The starting design was a 65-residue minibinder with two helices, directed against a VOC domain-containing protein from a Poribacteria bacterium. All structures and mutational effects described here came from computation, and none was measured experimentally.

Target sequence: MHQEGKINNWFNYKRPCGPKCISSILEKGVAKMPEITAQSFNHVALWVKDVRKSADWYVEYLGLQEASASEHRIFLKLADGGVLALFETSDTDKIGTGVHHLAFNLPNQQEVSALETLRQQNISLLQRGPNLSFQDPDGYWIHFS

Starting design: SELEEAMDALMKAAGVVSQALDKEIERLKAEGGKKKAAERLKRAADDLAEEYLNIYGKMRQELQQ

Predicted structure:
Amino acid sequence: MHQEGKINNWFNYKRPCGPKCISSILEKGVAKMPEITAQSFNHVALWVKDVRKSADWYVEYLGLQEASASEHRIFLKLADGGVLALFETSDTDKIGTGVHHLAFNLPNQQEVSALETLRQQNISLLQRGPNLSFQDPDGYWIHFS
Amino acid sequence: SELEEAMDALMKAAGVVSQALDKEIERLKAEGGKKKAAERLKRAADDLAEEYLNIYGKMRQELQQ
Repeated sequence: MHQEGKINNWFNYKRPCGPKCISSILEKGVAKMPEITAQSFNHVALWVKDVRKSADWYVEYLGLQEASASEHRIFLKLADGGVLALFETSDTDKIGTGVHHLAFNLPNQQEVSALETLRQQNISLLQRGPNLSFQDPDGYWIHFS
Repeated sequence: SELEEAMDALMKAAGVVSQALDKEIERLKAEGGKKKAAERLKRAADDLAEEYLNIYGKMRQELQQ
């Protein structure tokens, strides 16, 4: 089945806006800028002293899944597929700087039993404001929400 | 799904590449006069690992749509 002249029909089809067209949109005085809407956390990365020790800790106590590993970098998956990434450093000034705490969701109504399990495993809990909290091997503060 | 399998494969590949770079980093650390080269390679390996995380995150975002 052959269409004469139809070879050129889709060649006349104009392409959608390219990179230069986007620049033109931004130059219009009253045009609304595209809104930035962050959808979710892609990952969180922590400086740690010992990636193997930290990864084993998160696997054992928080049930994360080891997904990638090397001597200096280990990636852990949460149940929803989010990533906690561990990067080794010997520079103690990098560890903990600027991180107030991490908070993890648990399956519905499991916080009390999870905290009791942690106590039985000899994890120290400290009341920090409204939250019972604990620390990972580098001292990063953690609570459940 | 095929996308979930590809995401797992990406994480495994990231580990393999990272392990190979770490062997070279440790070799350089053990060689006299190579401490700065080892540090440069570690920074590059960290940057590459971040690129794997970015790609993984993009694939995860597509899976959730």

The helices lay across a set of target strands and their adjoining loops. On helix 1, D8 formed a salt bridge with target K77, M11 rested against target A67 and F75, and S18, Q19, D22 and E26 followed the target segment from A69 to R73. On helix 2, K42 lay beside target H72, D46 paired with target R73, and A49 and L53 covered a hydrophobic patch around target F75 and F87. Farther along, Y56 and R60 reached target D80 to V83.

The first variant, K42E, was predicted to be very harmful. The lysine had rested against target H72 and hydrogen-bonded to the backbone of target E88; with glutamate, no reliable binding mode was found. Glutamate cannot donate that bond and would bring negative charge near E88, either of which could explain the loss.

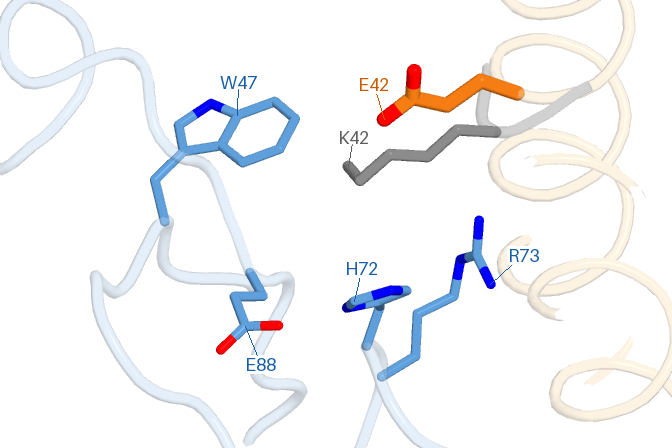
Binder mutation K42E near target W47, H72, R73 and E88, with the old side chain in gray, the new one in orange and target residues in blue. Here and below, any dashes link polar atoms that lie close in one sampled model; the text follows the consensus of the predictions, so the two can differ.

The calculation strongly disfavored D8M. It removed the carboxylate that paired with target K77, and the binder could no longer be placed with confidence. This end of helix 1 appeared to depend on a charge pair that a hydrophobic side chain could not replace.

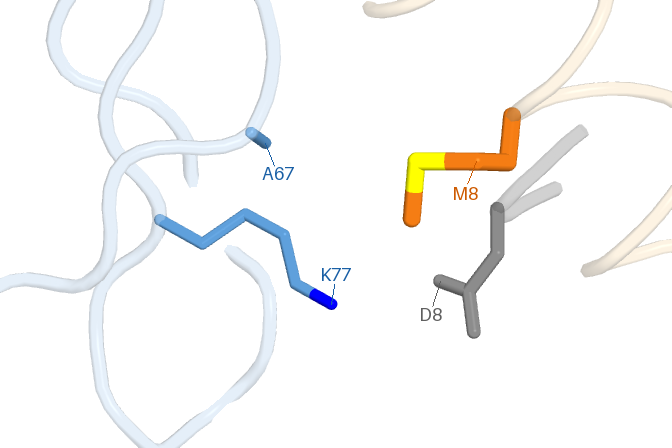
D8M, superposed on the earlier pose, with target A67 and K77.

D22Y/A49R was predicted to do severe harm. D22 had formed a salt bridge with target R73 and hydrogen bonds to target S70 and the backbone of E71 and H72, while A49 had fitted against target F75 and F87. The variant had no dependable pose. Tyrosine may have disrupted the polar network, and arginine may have been too large and charged for the aromatic patch, but their effects were not separated.

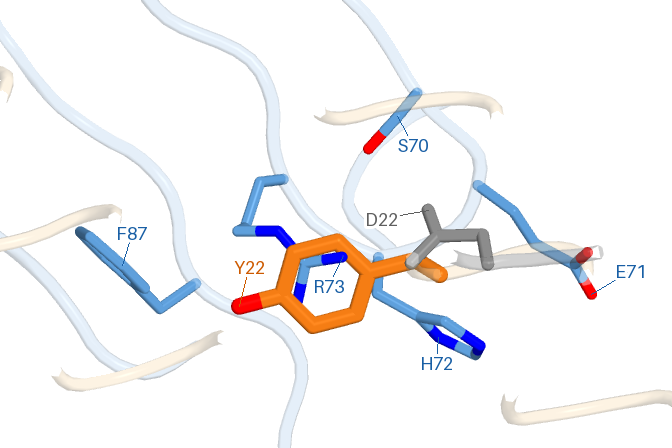
D22Y, superposed on the earlier pose, with target S70, E71, H72, R73 and F87.

A14T/A49N/R60Y was also heavily disfavored. On helix 1, A14 had only grazed target S68. On helix 2, asparagine put a polar group in place of the methyl facing target F75 and F87, and tyrosine removed the charge that R60 had offered target D80. The complex became too uncertain to reveal new contacts, and no single mutation could be blamed.

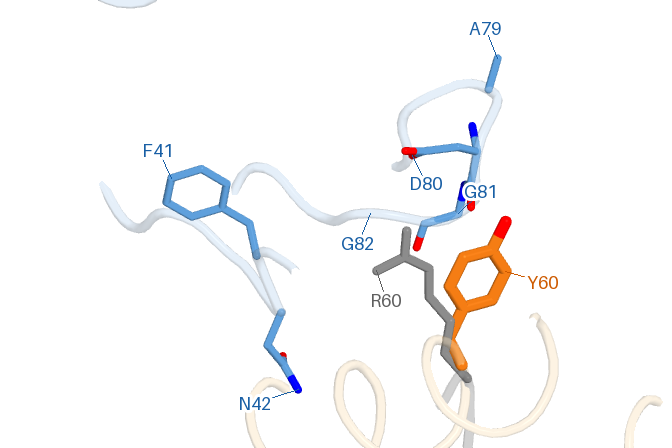
R60Y, superposed on the earlier pose, with target F41, N42, A79, D80, G81 and G82.

For D22Q, the predicted harm was large. Glutamine can still form hydrogen bonds, but it is longer than aspartate and has no charge to pair with target R73, and the model failed to settle on a pose. Together with the earlier tyrosine variant, this suggested that the target loop from S70 to H72 calls for a short, acidic partner.

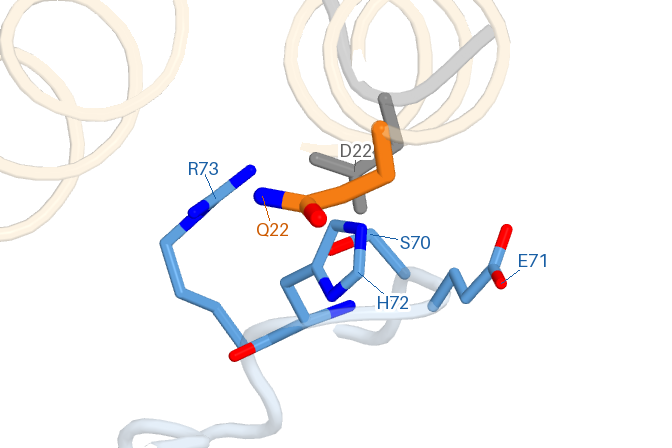
D22Q, superposed on the earlier pose, with target S70, E71, H72 and R73.

G15Q/E50A was favored by the calculation and became the best design so far. Q15 kept the backbone hydrogen bond that glycine had made with target S68, settled against target S68 and A69, and bonded to the A69 backbone. A50 gave up the hydrogen bond to target H43. Elsewhere, binder N54 gained a backbone bond to target N42, while M11 and Y56 lost their bonds to target S68 and G81, respectively. Filling the space left by glycine was a plausible source of the gain, although G15Q was not tested alone.

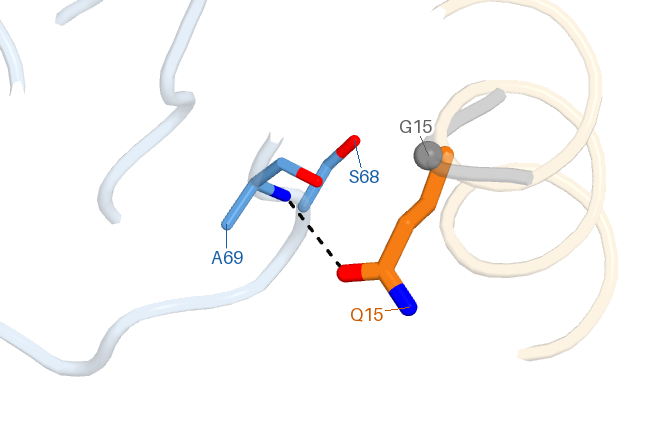
G15Q with target S68 and A69.

On this new background, R60W was predicted to be harmful. Tryptophan lay against target N42 and D80 to G82 and kept a hydrogen bond to the D80 backbone. However, the salt bridge with target D80 and the bond to the target G81 backbone disappeared, as did the bond from binder N54 to target N42. The added ring surface apparently did not make up for these losses in this setting.

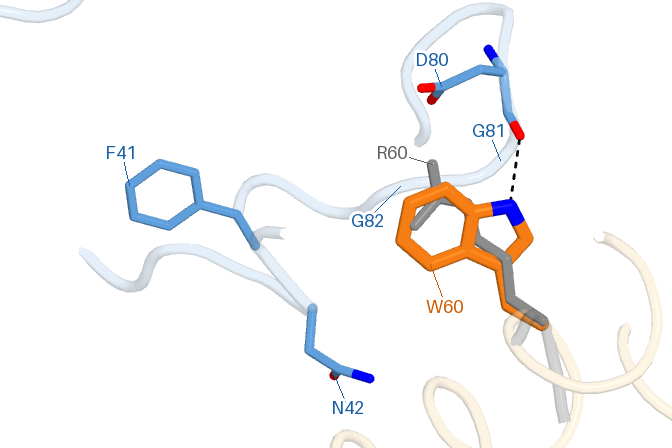
R60W with target F41, N42, D80, G81 and G82.

A37E/A50E/R60W was predicted to be helpful, and all three mutations were carried forward. W60 again traded the salt bridge for ring contact with target D80 to G82. Restoring E50 recovered the hydrogen bond to target H43, and binder Y56 regained its bond to the target G81 backbone. Position 37 of helix 2 made no lasting contact with either side chain. Since R60W alone had been disfavored, the difference lay with A37E, A50E or both, and the recovered H43 bond offered the more direct explanation.

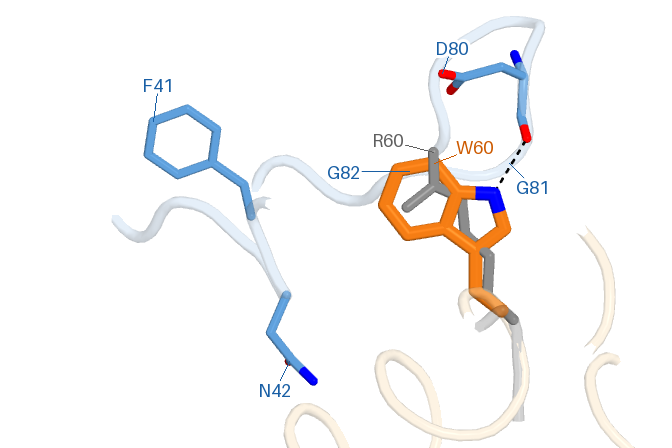
R60W, in the variant also carrying A37E/A50E, with target F41, N42, D80, G81 and G82.

The calculation strongly disfavored K29R/D46S. K29, late in helix 1, had merely brushed target H72, whereas D46 had paired with target R73 and lain against target F87. No trustworthy pose remained. Loss of the salt bridge seemed the likelier cause, though the arginine may have contributed.

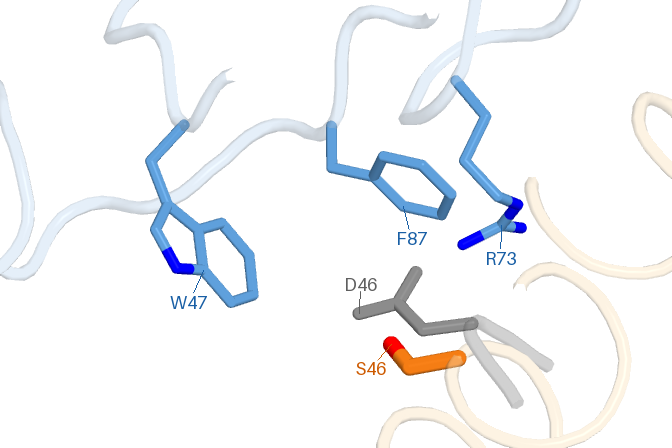
D46S, superposed on the earlier pose, with target W47, R73 and F87.

K42R/N54D was predicted to be highly harmful. R42 preserved the lysine's contacts with target H72 and E88 but brought its positive charge close to target R73. D54 retained the backbone hydrogen bond to target N42. Repulsion from R73 was therefore a possible cause, although the new acid at position 54 could not be excluded.

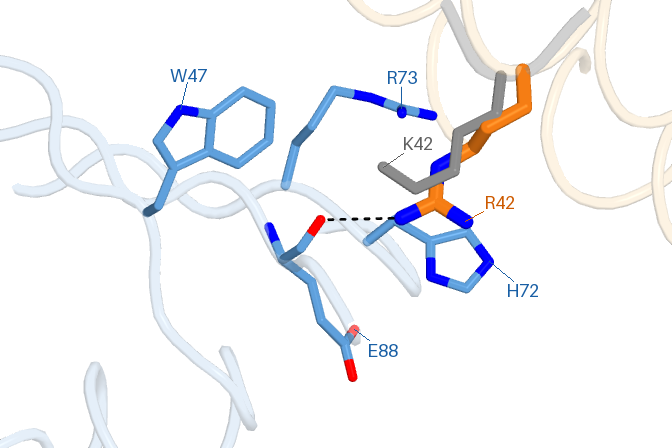
K42R with target W47, H72, R73 and E88.

V16E was favored and was retained in the best design so far. Neither valine nor glutamate at this helix 1 position touched the target consistently, so the contacts did not explain the gain. Glutamate generally suits an exposed helix better than β-branched valine does, which may have helped indirectly.

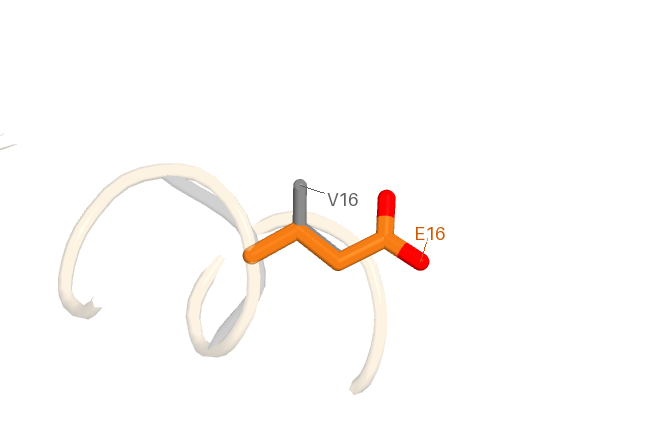
V16E, with no target residue near enough to be drawn.

A14S/K36E was predicted to be harmless but brought no gain, and it was not kept. Serine, like alanine, only skimmed target S68 and F75, and position 36 stayed clear of the interface. Binder S18 lost its hydrogen bond to target S70 without evident cost.

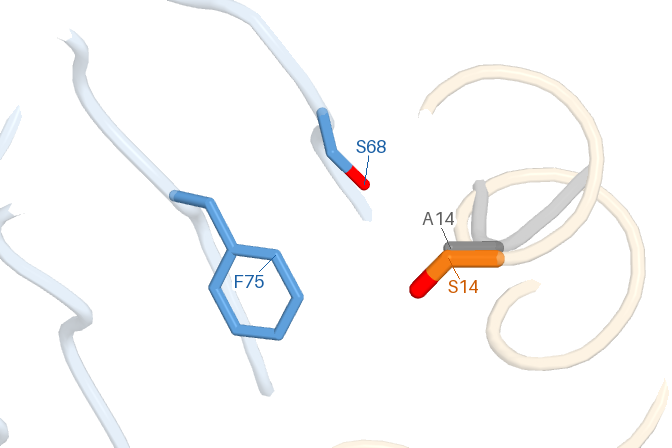
A14S with target S68 and F75.

Q15G/W60R, which restored two starting residues, was disfavored. Glycine lost the side-chain contact with target S68 and the bond to the target A69 backbone. Arginine recovered the salt bridge with target D80 and bonded to the backbone of target F41, D80 and G81. Binder M11 regained its backbone bond to target S68, while N54 lost its own to target N42. The result supported Q15 and W60 as a pair, despite the richer polar contacts of arginine, without showing how much each contributed.

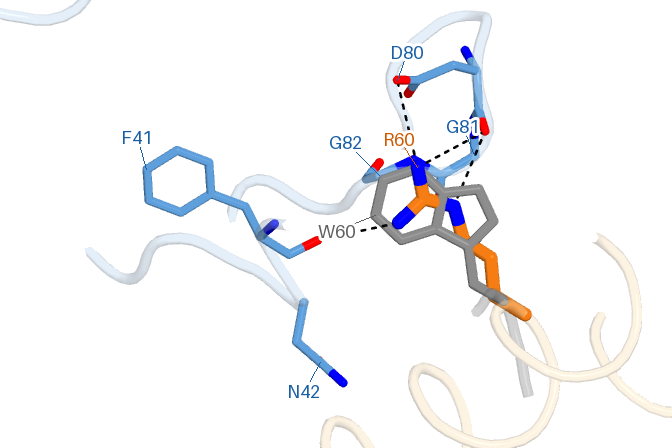
W60R with target F41, N42, D80, G81 and G82.

The conservative pair L10I/R43K was predicted to be helpful and gave a new best design so far. Neither position, one on each helix, engaged the target steadily before or after, and the only contact change was loss of the bond between binder S18 and target S70. The interface contacts thus gave no reason for the improvement.

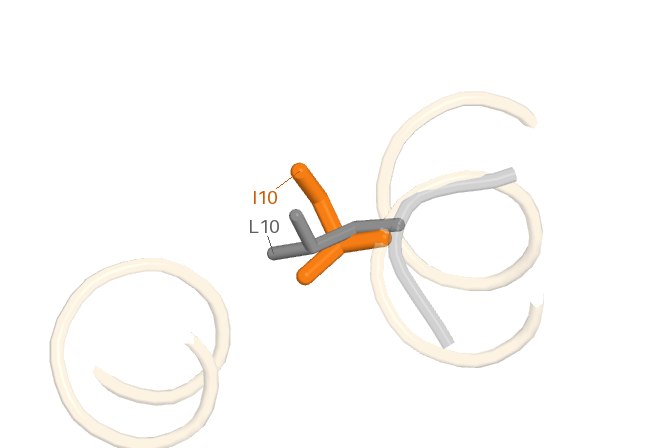
L10I, with no target residue near enough to be drawn.

D46E/N54K was disfavored by the calculation. E46 lay against target W47 and F87 but no longer paired with target R73, and K54, like the asparagine it replaced, was only in marginal contact with target N42 and H43. Binder S18 recovered its bond to target S70, but I25 and K42 lost their packing against target H72, as did E26 against target E71. The extra methylene of glutamate may have misplaced the charge, although N54K was also present.

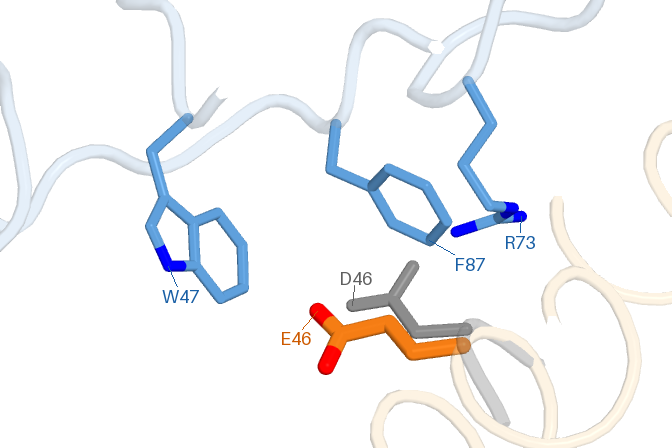
D46E with target W47, R73 and F87.

Q15V/S18Y/N54L was predicted to be very harmful. V15 made only slight contact with target S68 to S70, and Y18 exchanged the hydrogen bond to target R73 for packing against target S70. L54 met target H43 and formed a backbone bond with target N42. Binder M11 shifted from target A67 to S68, and L53 and Y56 gained contact with target V83 and A67, respectively. However, binder D8 lost its salt bridge with target K77, and Q19 its bond to the target A69 backbone. The added packing apparently did not compensate for the polar contacts lost along helix 1.

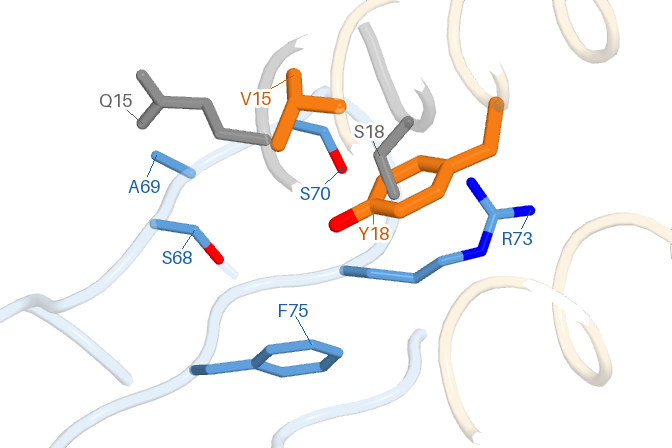
Q15V and S18Y with target S68, A69, S70, R73 and F75.

The best design overall carried L10I/G15Q/V16E/A37E/R43K/R60W. The calculation favored it over the starting design by a wide margin, and its interface was predicted with confidence.

Final design: SELEEAMDAIMKAAQEVSQALDKEIERLKAEGGKKKEAERLKKAADDLAEEYLNIYGKMWQELQQ

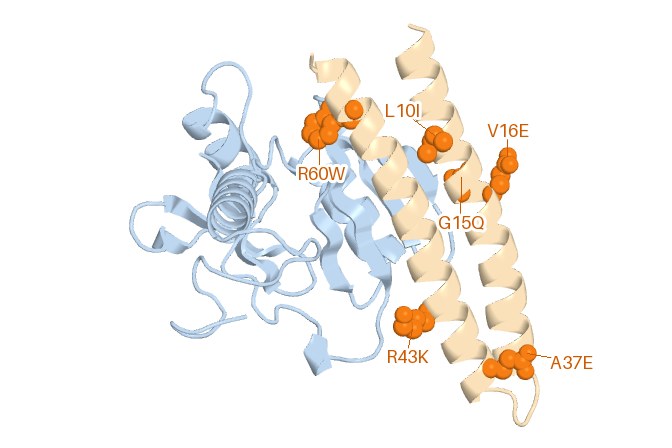
The whole final complex, with the target in pale blue, the binder in pale orange and side chains that differ from the start as orange spheres.

Against this target, the predictions favored precisely placed charges around a compact hydrophobic center. The best-supported binder residues were D8 opposite target K77, D22 opposite target R73 and the preceding loop, and K42 near target H72 and E88, since a single substitution at each was very harmful in the calculation. Combined mutations also pointed to a short acid at position 46, facing target R73, and a small nonpolar residue at position 49, facing target F75. Binder M11 and L53 supplied hydrophobic contact with F75 and its neighbors throughout, but were never varied.

Around this center, the predictions favored glutamine at binder position 15 and serine at 18, both able to hydrogen-bond to the target segment from S68 to R73. Tryptophan at 60, against target D80 to G82, was favored only in designs that also carried E37 and E50, the latter bonding to target H43. Changes away from the interface, such as V16E, could also help. The calculations argued against neutralizing or reversing the key charges, lengthening the aspartates that meet target R73, placing polar bulk at position 49, and trading the hydrogen bonds of helix 1 for hydrophobic contact.